Reshaping a minibinder against a UPF0235 protein

The starting design was a helical minibinder of 92 residues, which rested its second and third helices against the loops of its target, the UPF0235 protein KGY41_05715 from Desulfovermiculus. All structures and binding outcomes described here were computed, and none was measured.

Target sequence: MYKADQCIQPQSQGCQIRIWVQPGAKKTELAGLYQGCIKVRLKAPPVDNKANRELVAFLAHTLGLKPRHIRLTSGQNSRKKIFHIQMDAQPDVSSLRRALCP

Starting design: SGGGEGEEEEAERRARRRLRRMLRRYRRAYRRARRAGISPEELKAIRVYIVFLRQALEDIEMAAEELEAFREYVRNNPAERRAFRRARRMLQ

In silico complex, binder last:
């Protein structure tokens, strides 16, 4: 069982977060932790580009950030996705964990 | 002997072979269906299943959970379920 601290790692000018996507869900929502990742259920099916856009929009809303500050760095066509969250100040991992793992 | 571990490894190898066969079968079916001009809904239904099969193969220890997630997906999306059933019949 993975902990939220393993999913969020500070980086220069931001944080890396690891996301596990469950596509085709009834609604888009946070779904806890799975395999060292923050699990997100997405309504979008896994076969079009809308899933990645929907995920970025969901993360931006959840974190109170603009979408341009959320960059997919790995996993374009994979369930396991790695994002860089651009932040200008010292990353506040605890605040991100509370928002992403309520 | 350590037969328990060897048997689990062999079971995983068999599951991987079965999933690879299914994945190849559905990829071929997708290509044929696309050439035949079947509906976008039916083509999408095949592609969705292919994605779940690929994921099950990438994480064989969780393959059962992944295939159950596909069944839940079609349960929650009746139009997608109908399209998948139609697409599957064309493979017969």
């Amino acid at each position: 069982m993975y902990k939220a601290d393993q999913c969020i790692q500070p980086q220069s000018q931001g944080c890396q977060i690891r996301i596990w996507v469950q596509p085709g869900a009834k609604k888009t929502e946070l779904a806890g932790l799975y395999q060292g990742c923050i699990k997100v259920r997405l309504k979008a099916p896994p076969v079009d580009n809308k899933a990645n856009r929907e995920l970025v929009a969901f993360l931006a809303h959840t974190l109170g950030l603009k979408p341009r500050h959320i960059r997919l760095t790995s996993g374009q066509n994979s369930r396991k996705k790695i994002f860089h969250i651009q932040m200008d100040a010292q990353p506040d991992v605890s605040s991100l964990r509370r928002a992403l793992c309520p | 002997s350590g037969g328990g571990e060897g048997e689990e490894e062999e079971a995983e190898r068999r599951a991987r072979r079965r999933l690879r066969r299914m994945l190849r079968r559905y990829r071929r079916a997708y290509r044929r269906a696309r050439r035949a001009g079947i509906s976008p809904e039916e083509l999408k239904a095949i592609r969705v299943y292919i994605v779940f099969l690929r994921q099950a193969l990438e994480d064989i220890e969780m393959a059962a959970e992944e295939l159950e997630a596909f069944r839940e997906y079609v349960r929650n999306n009746p139009a997608e379920r109908r399209a998948f059933r139609r697409a599957r019949r064309m493979l017969q």

On the binder's helix 2, Lys44, Arg47, Val48 and Val51 covered the target's Pro46 and Val47, while Phe52 and Gln55 lay against target Arg79. From helix 3, Glu66 formed a salt bridge with that arginine and Tyr73 rested on target Gly24. Each step mutated the incumbent, the best design up to that point.

The V51L/E66K variant was assessed first, and its binding was predicted to be weaker than the incumbent's. Binder Val51 had touched target Pro46, and Glu66 had paired with target Arg79. The variant could not be placed reliably. Lysine would face a like charge, a plausible cause, though the larger leucine may also have contributed.

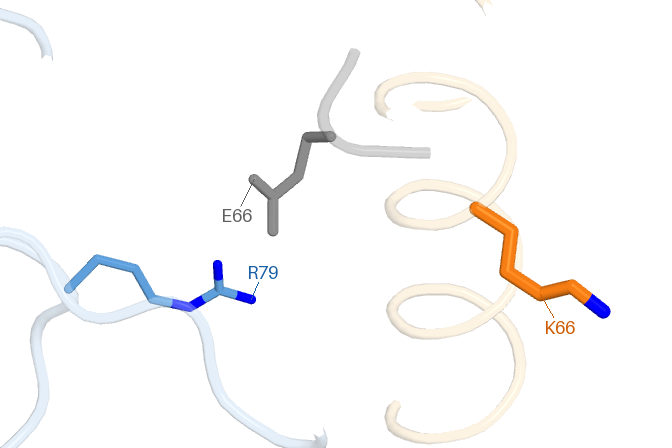
E66K near target Arg79, overlaid on the earlier pose, with the old side chain gray, the new one orange and target residues blue. Dashes in these pictures mark polar contacts in a single prediction; the text follows the consensus of the predictions, so the two can differ.

Benchmarked against the incumbent, R47K/V48M ranked lower for predicted binding. Both binder positions had leaned on target Val47, with Val48 also reaching Pro46, and no dependable pose remained. The mutations preserved charge and hydrophobicity, so side-chain shape may have mattered.

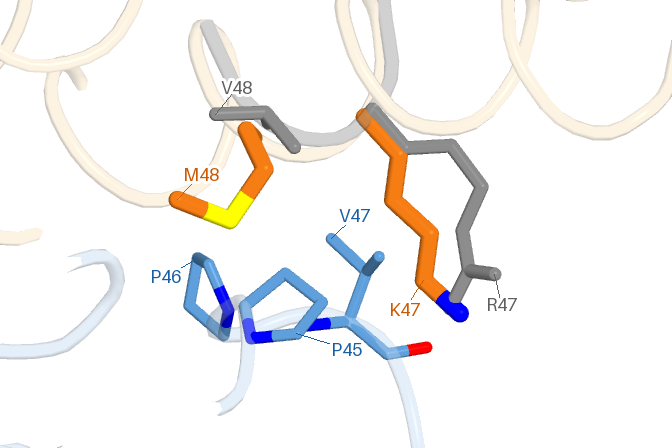
R47K and V48M beside target Pro45, Pro46 and Val47, overlaid on the earlier pose.

M62R/A69S was likely detrimental to binding, according to the prediction. The binder's loop residue Met62 had only grazed target Tyr34, as Ala69 on helix 3 had grazed target Gln22. Both became more polar and the placement grew uncertain, which such slight contacts did little to explain.

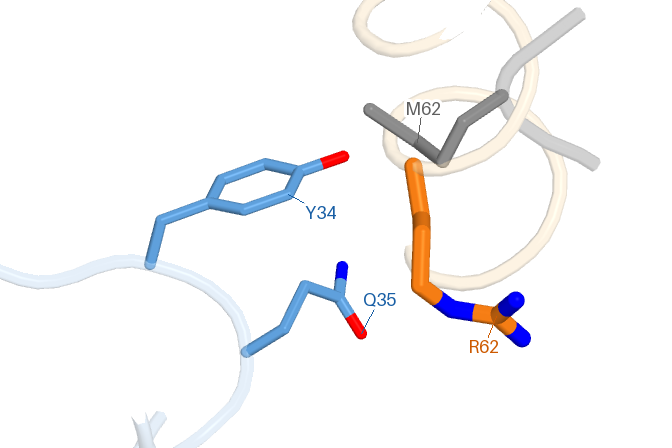
M62R beside target Tyr34 and Gln35.

Next came Y49L/E72L, and predicted binding improved. Binder position 49 had no lasting target contact before or after, whereas Leu72 now lay against target Lys26, whose long side chain offers nonpolar surface. The pose shifted: binder Lys44 paired with target Asp48, Phe52 reached target Pro23, and Asp59 hydrogen-bonded to target Tyr34, while Tyr73 left target Gly24. Neither mutation could be credited alone, and the pair became the incumbent.

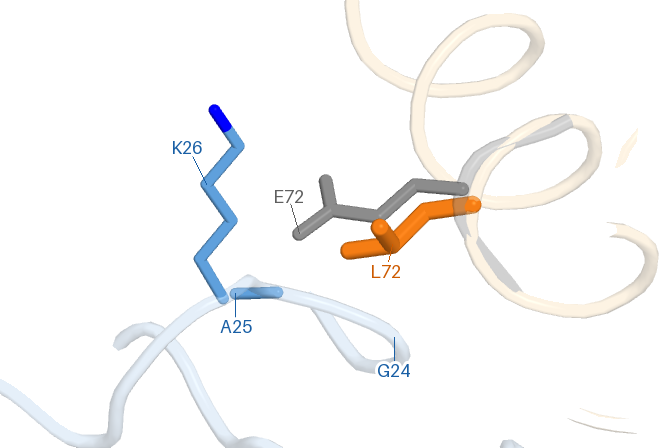
E72L near target Gly24, Ala25 and Lys26, with the old binder overlaid on the new pose.

For I60A/L72E, binding was predicted to be stronger than the incumbent's. In the binder's loop, Ala60 settled against target Trp20, where isoleucine had made no lasting contact. The restored Glu72 traded the Lys26 contact for a hydrogen bond to target Gln22 and a salt bridge with target Arg41.

The pose moved again. Binder Val51 reached target Val47, and Phe52 lay against target Arg79 with a backbone hydrogen bond. Binder Lys44 left target Val47, Arg47 lost a salt bridge to target Asp48, and Asp59 released target Tyr34. Because the starting glutamate had lacked these partners, Y49L and I60A together presumably allowed a seating that could use it. This variant took over as incumbent.

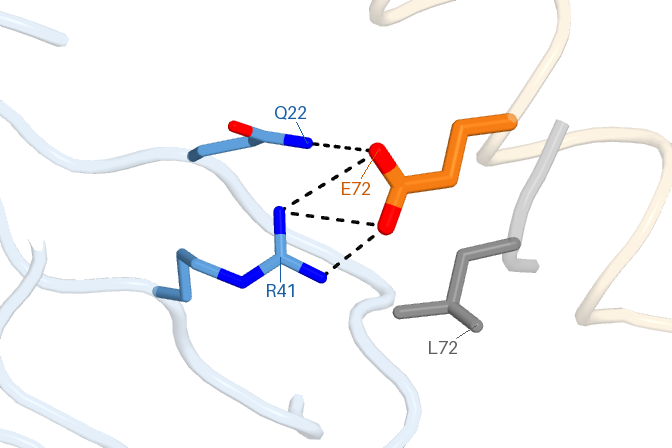
L72E with target Gln22 and Arg41, the old binder overlaid on the new pose.

Set against that incumbent, F52D/E61Y ranked far lower for predicted binding. Binder Phe52 had lain against target Pro23 and Arg79, while Glu61 had hydrogen-bonded to target Tyr2 and, through the backbone, to Gln35. No credible pose emerged. Aspartate might seem a partner for arginine, but it lacks the ring's broad nonpolar face.

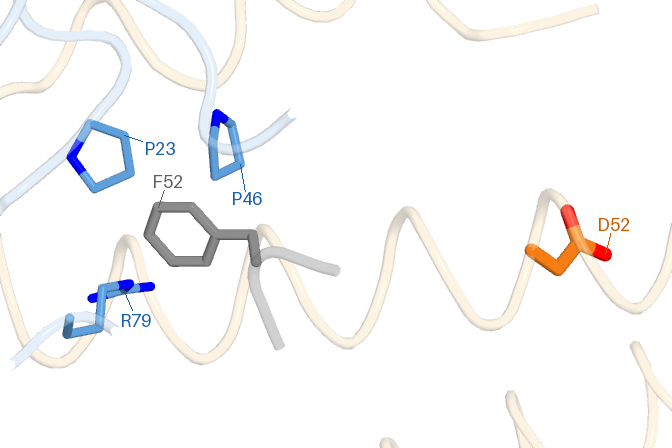
F52D among target Pro23, Pro46 and Arg79, overlaid on the earlier pose.

F52L/N77Y was predicted to be highly detrimental to binding. Binder Leu52 kept the contact with target Pro23 and the backbone bond to Arg79, but lay against Pro46 instead of the arginine. Binder Asn77 had hydrogen-bonded to the backbone of target Gly24; tyrosine rested on that glycine and bonded to the backbone of target Lys43. Binder Asp59 gained a bond to target Ser78, and Tyr73 moved from target Pro46 to Pro45. Losing the ring against Arg79 may have hurt, but these exchanges did not clearly explain so large a drop.

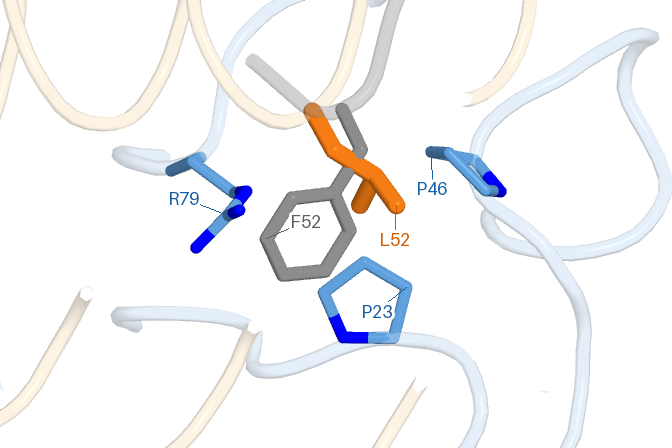
F52L with target Pro23, Pro46 and Arg79.

With M62F/E66M/E72K, predicted binding worsened greatly, and the pose became unreliable. Binder Met62 had merely brushed the target, but Glu66 had engaged target Tyr34 and Arg79, and Glu72 target Gln22 and Arg41. Neutralizing one acid and reversing the other probably spoiled the match to both arginines.

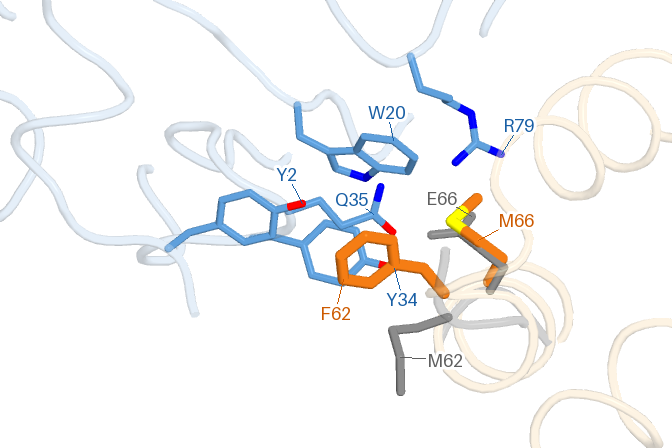
M62F and E66M near target Trp20, Tyr34, Gln35 and Arg79, overlaid on the earlier pose.

The V48F/M62K/R86L variant was assessed next, and its computed binding was stronger than the incumbent's. Binder Val48 had touched target Pro46 and Val47; phenylalanine spanned Pro45 and Val47, a nonpolar patch suited to a ring. Lys62, like methionine, only skimmed target Tyr34 and Gln35, and position 86 on helix 4 stayed without a lasting contact. Binder Lys44 lost a salt bridge to target Asp48, Glu66 its bond to target Tyr34, and Tyr73 a contact with target Pro23. Phe48 was the most visible explanation, though it was not tested alone. All three mutations were carried forward.

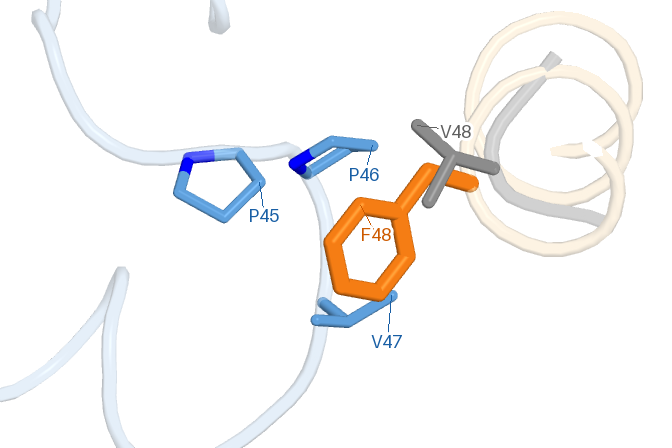
V48F against target Pro45, Pro46 and Val47.

Benchmarked against this incumbent, E61R/Y73K ranked far lower in predicted binding and found no settled position. Binder Glu61 had adjoined target Gln35, and Tyr73 had covered target Gly24 and Pro46. Glycine and proline offer close contact to a flat ring, which a flexible lysine probably could not reproduce. Both mutations also added positive charge toward a basic surface.

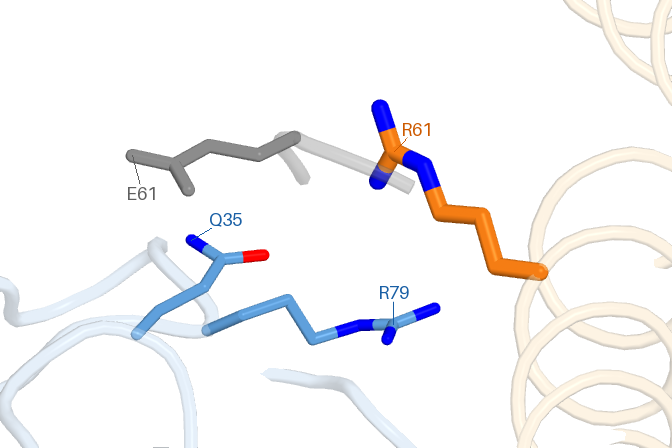
E61R near target Gln35 and Arg79, overlaid on the earlier pose.

F48V/A56E/E65L was expected to harm binding severely, and its placement was uncertain. It removed the binder's ring from target Pro45 and Val47, and altered Ala56 and Glu65, which had only skirted target Arg79 and Tyr34, respectively. Earlier incumbents had managed with Val48, so the other mutations were suspects too, perhaps through crowding at position 56.

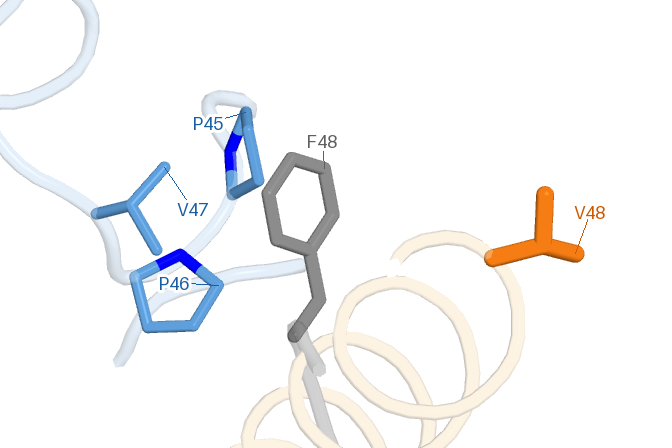
F48V beside target Pro45, Pro46 and Val47, overlaid on the earlier pose.

After A56N/E66D, predicted binding fell sharply, leaving no trustworthy pose. Both binder positions had bordered target Arg79. Aspartate kept the charge of Glu66 but may have been too short for its salt bridge, while asparagine may have crowded the space beside the arginine.

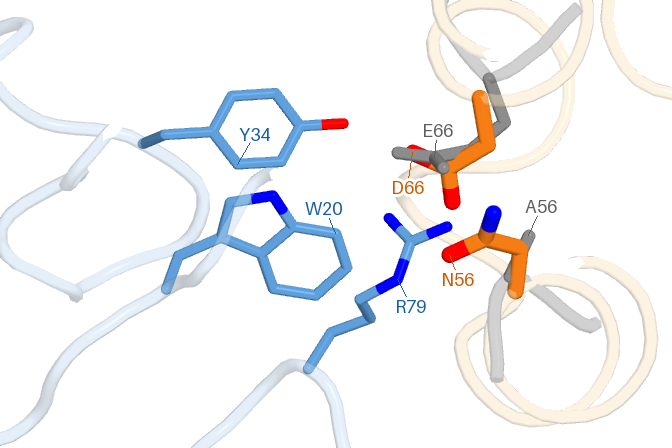
A56N and E66D near target Trp20, Tyr34 and Arg79, overlaid on the earlier pose.

For K62L/E66Y, modelled binding was far weaker than the incumbent's, and the binder could not be located with certainty. Its Lys62 had been peripheral, so the likelier cause was replacing the acid paired with target Arg79 by a bulky, neutral ring.

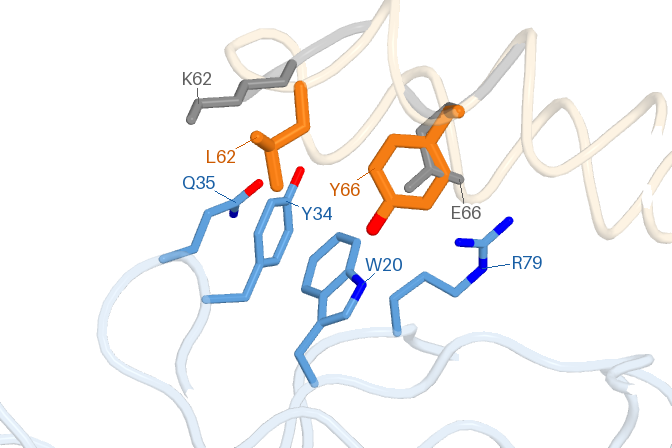
K62L and E66Y near target Trp20, Tyr34, Gln35 and Arg79, overlaid on the earlier pose.

Compared with the incumbent, Q55L/Y73H ranked far lower for predicted binding and lacked a dependable pose. Binder Gln55 had hydrogen-bonded to target Arg79 and to the backbones of target Pro46 and Asn77, which a leucine side chain cannot do. Histidine also offered target Gly24 and Pro46 a smaller, more polar ring.

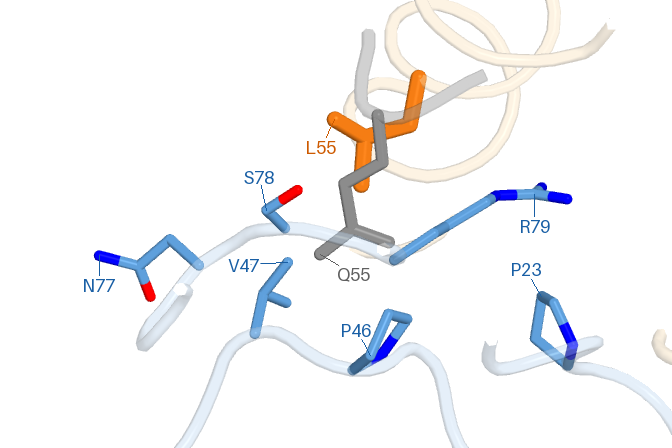
Q55L among target Pro46, Asn77, Ser78 and Arg79.

D59V/Y73Q was likely very detrimental to binding, as modelled. Binder Asp59 had nestled against target Trp20 and Arg79, with hydrogen bonds to the Arg79 backbone and, through a backbone link, to target Gln35. Valine removed its polar side chain, and glutamine removed the ring at 73. Either could explain why no firm placement remained.

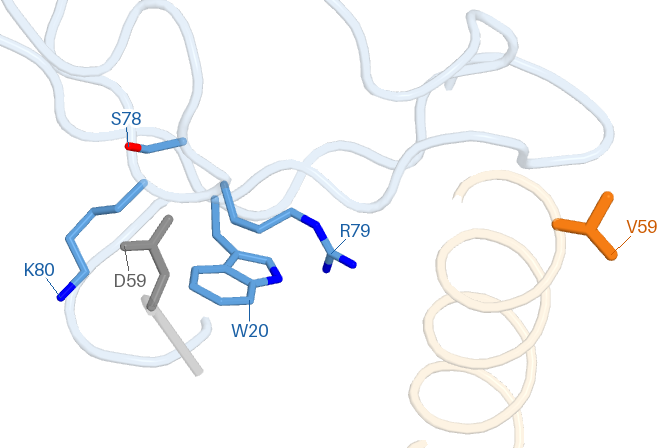
D59V near target Trp20, Ser78, Arg79 and Lys80, overlaid on the earlier pose.

With F48E/Q55S/E72Y, predicted binding deteriorated greatly and the pose was indeterminate. The binder now presented a charge to nonpolar target Pro45 and Val47, a serine probably too short for the bonds of Gln55, and no acid to target Arg41. Their separate costs could not be resolved.

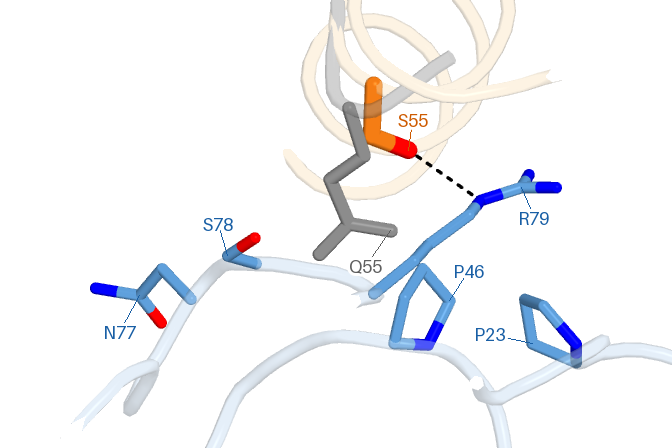
Q55S among target Pro46, Asn77, Ser78 and Arg79.

The F52L/E61Q/E72D variant was computed to bind far more weakly than the incumbent, with no reliable pose. Each mutation looked mild, yet together they removed the binder's ring from target Pro23 and Arg79, neutralized the residue beside target Gln35, and shortened the acid reaching target Gln22 and Arg41.

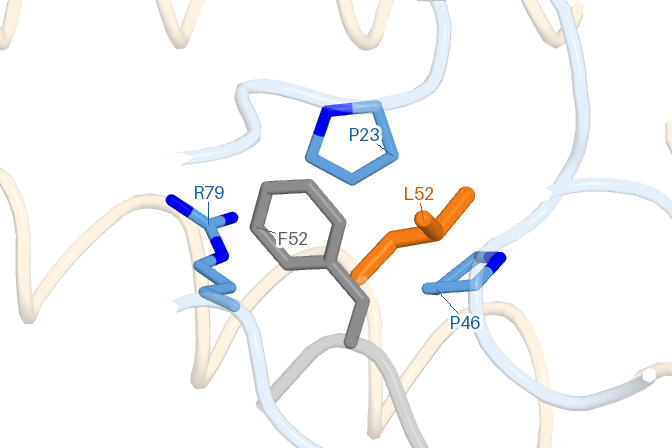
F52L near target Pro23, Pro46 and Arg79.

Benchmarked against the incumbent, F52L/A60M ranked far lower for predicted binding, and its position was unresolved. Binder Ala60 had fitted against target Trp20, where methionine may have been too large. Leucine at 52 had accompanied a steep drop each time it appeared, suggesting that hydrophobicity alone did not replace the ring.

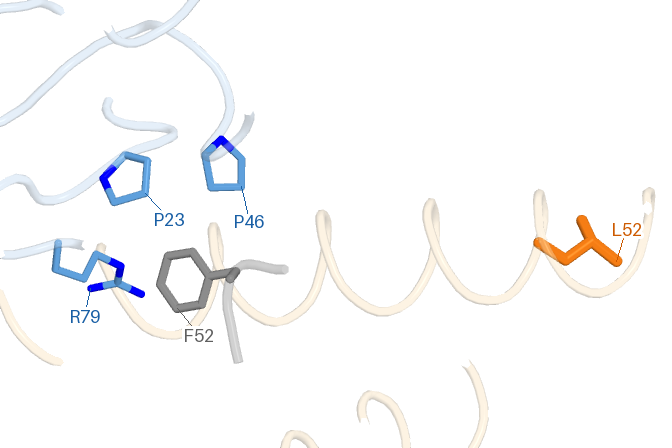
F52L beside target Pro23, Pro46 and Arg79, overlaid on the earlier pose.

The best design overall was therefore the incumbent from the ninth step, carrying V48F/Y49L/I60A/M62K/R86L. Its predicted binding was far better than that of the starting design, and its interface was modelled with confidence.

Final design: SGGGEGEEEEAERRARRRLRRMLRRYRRAYRRARRAGISPEELKAIRFLIVFLRQALEDAEKAAEELEAFREYVRNNPAERRAFRLARRMLQ

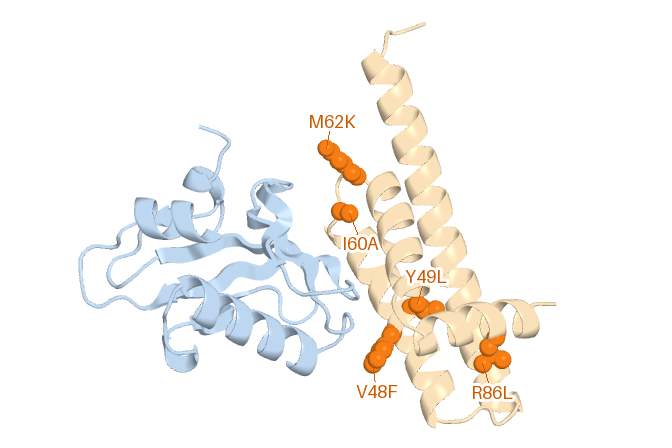
The final complex, with the target pale blue, the binder pale orange and side chains that differ from the start as orange spheres.

The predictions favored a binder that surrounded target Arg79 with an aromatic Phe52, a hydrogen-bonding Gln55, and the acids Asp59 and Glu66. They favored nonpolar cover for target Pro45, Pro46 and Val47 from binder Phe48 and Val51, with the Tyr73 ring over target Gly24 and Pro46. Binder Glu72 supplied a long acid for target Gln22 and Arg41, and a small Ala60 suited target Trp20. At the edges, binder Glu61 adjoined target Gln35, Ala69 met target Gln22, and Asn77 bonded to the backbone of target Gly24.

Since mutations always came in groups, these preferences remained inferences. In the final pose, the predictions argued against removing, reversing or shortening the acids facing the arginines, replacing the rings at binder positions 48, 52 and 73, stripping the polar groups from 55 and 59, and enlarging the alanines at 56 and 60.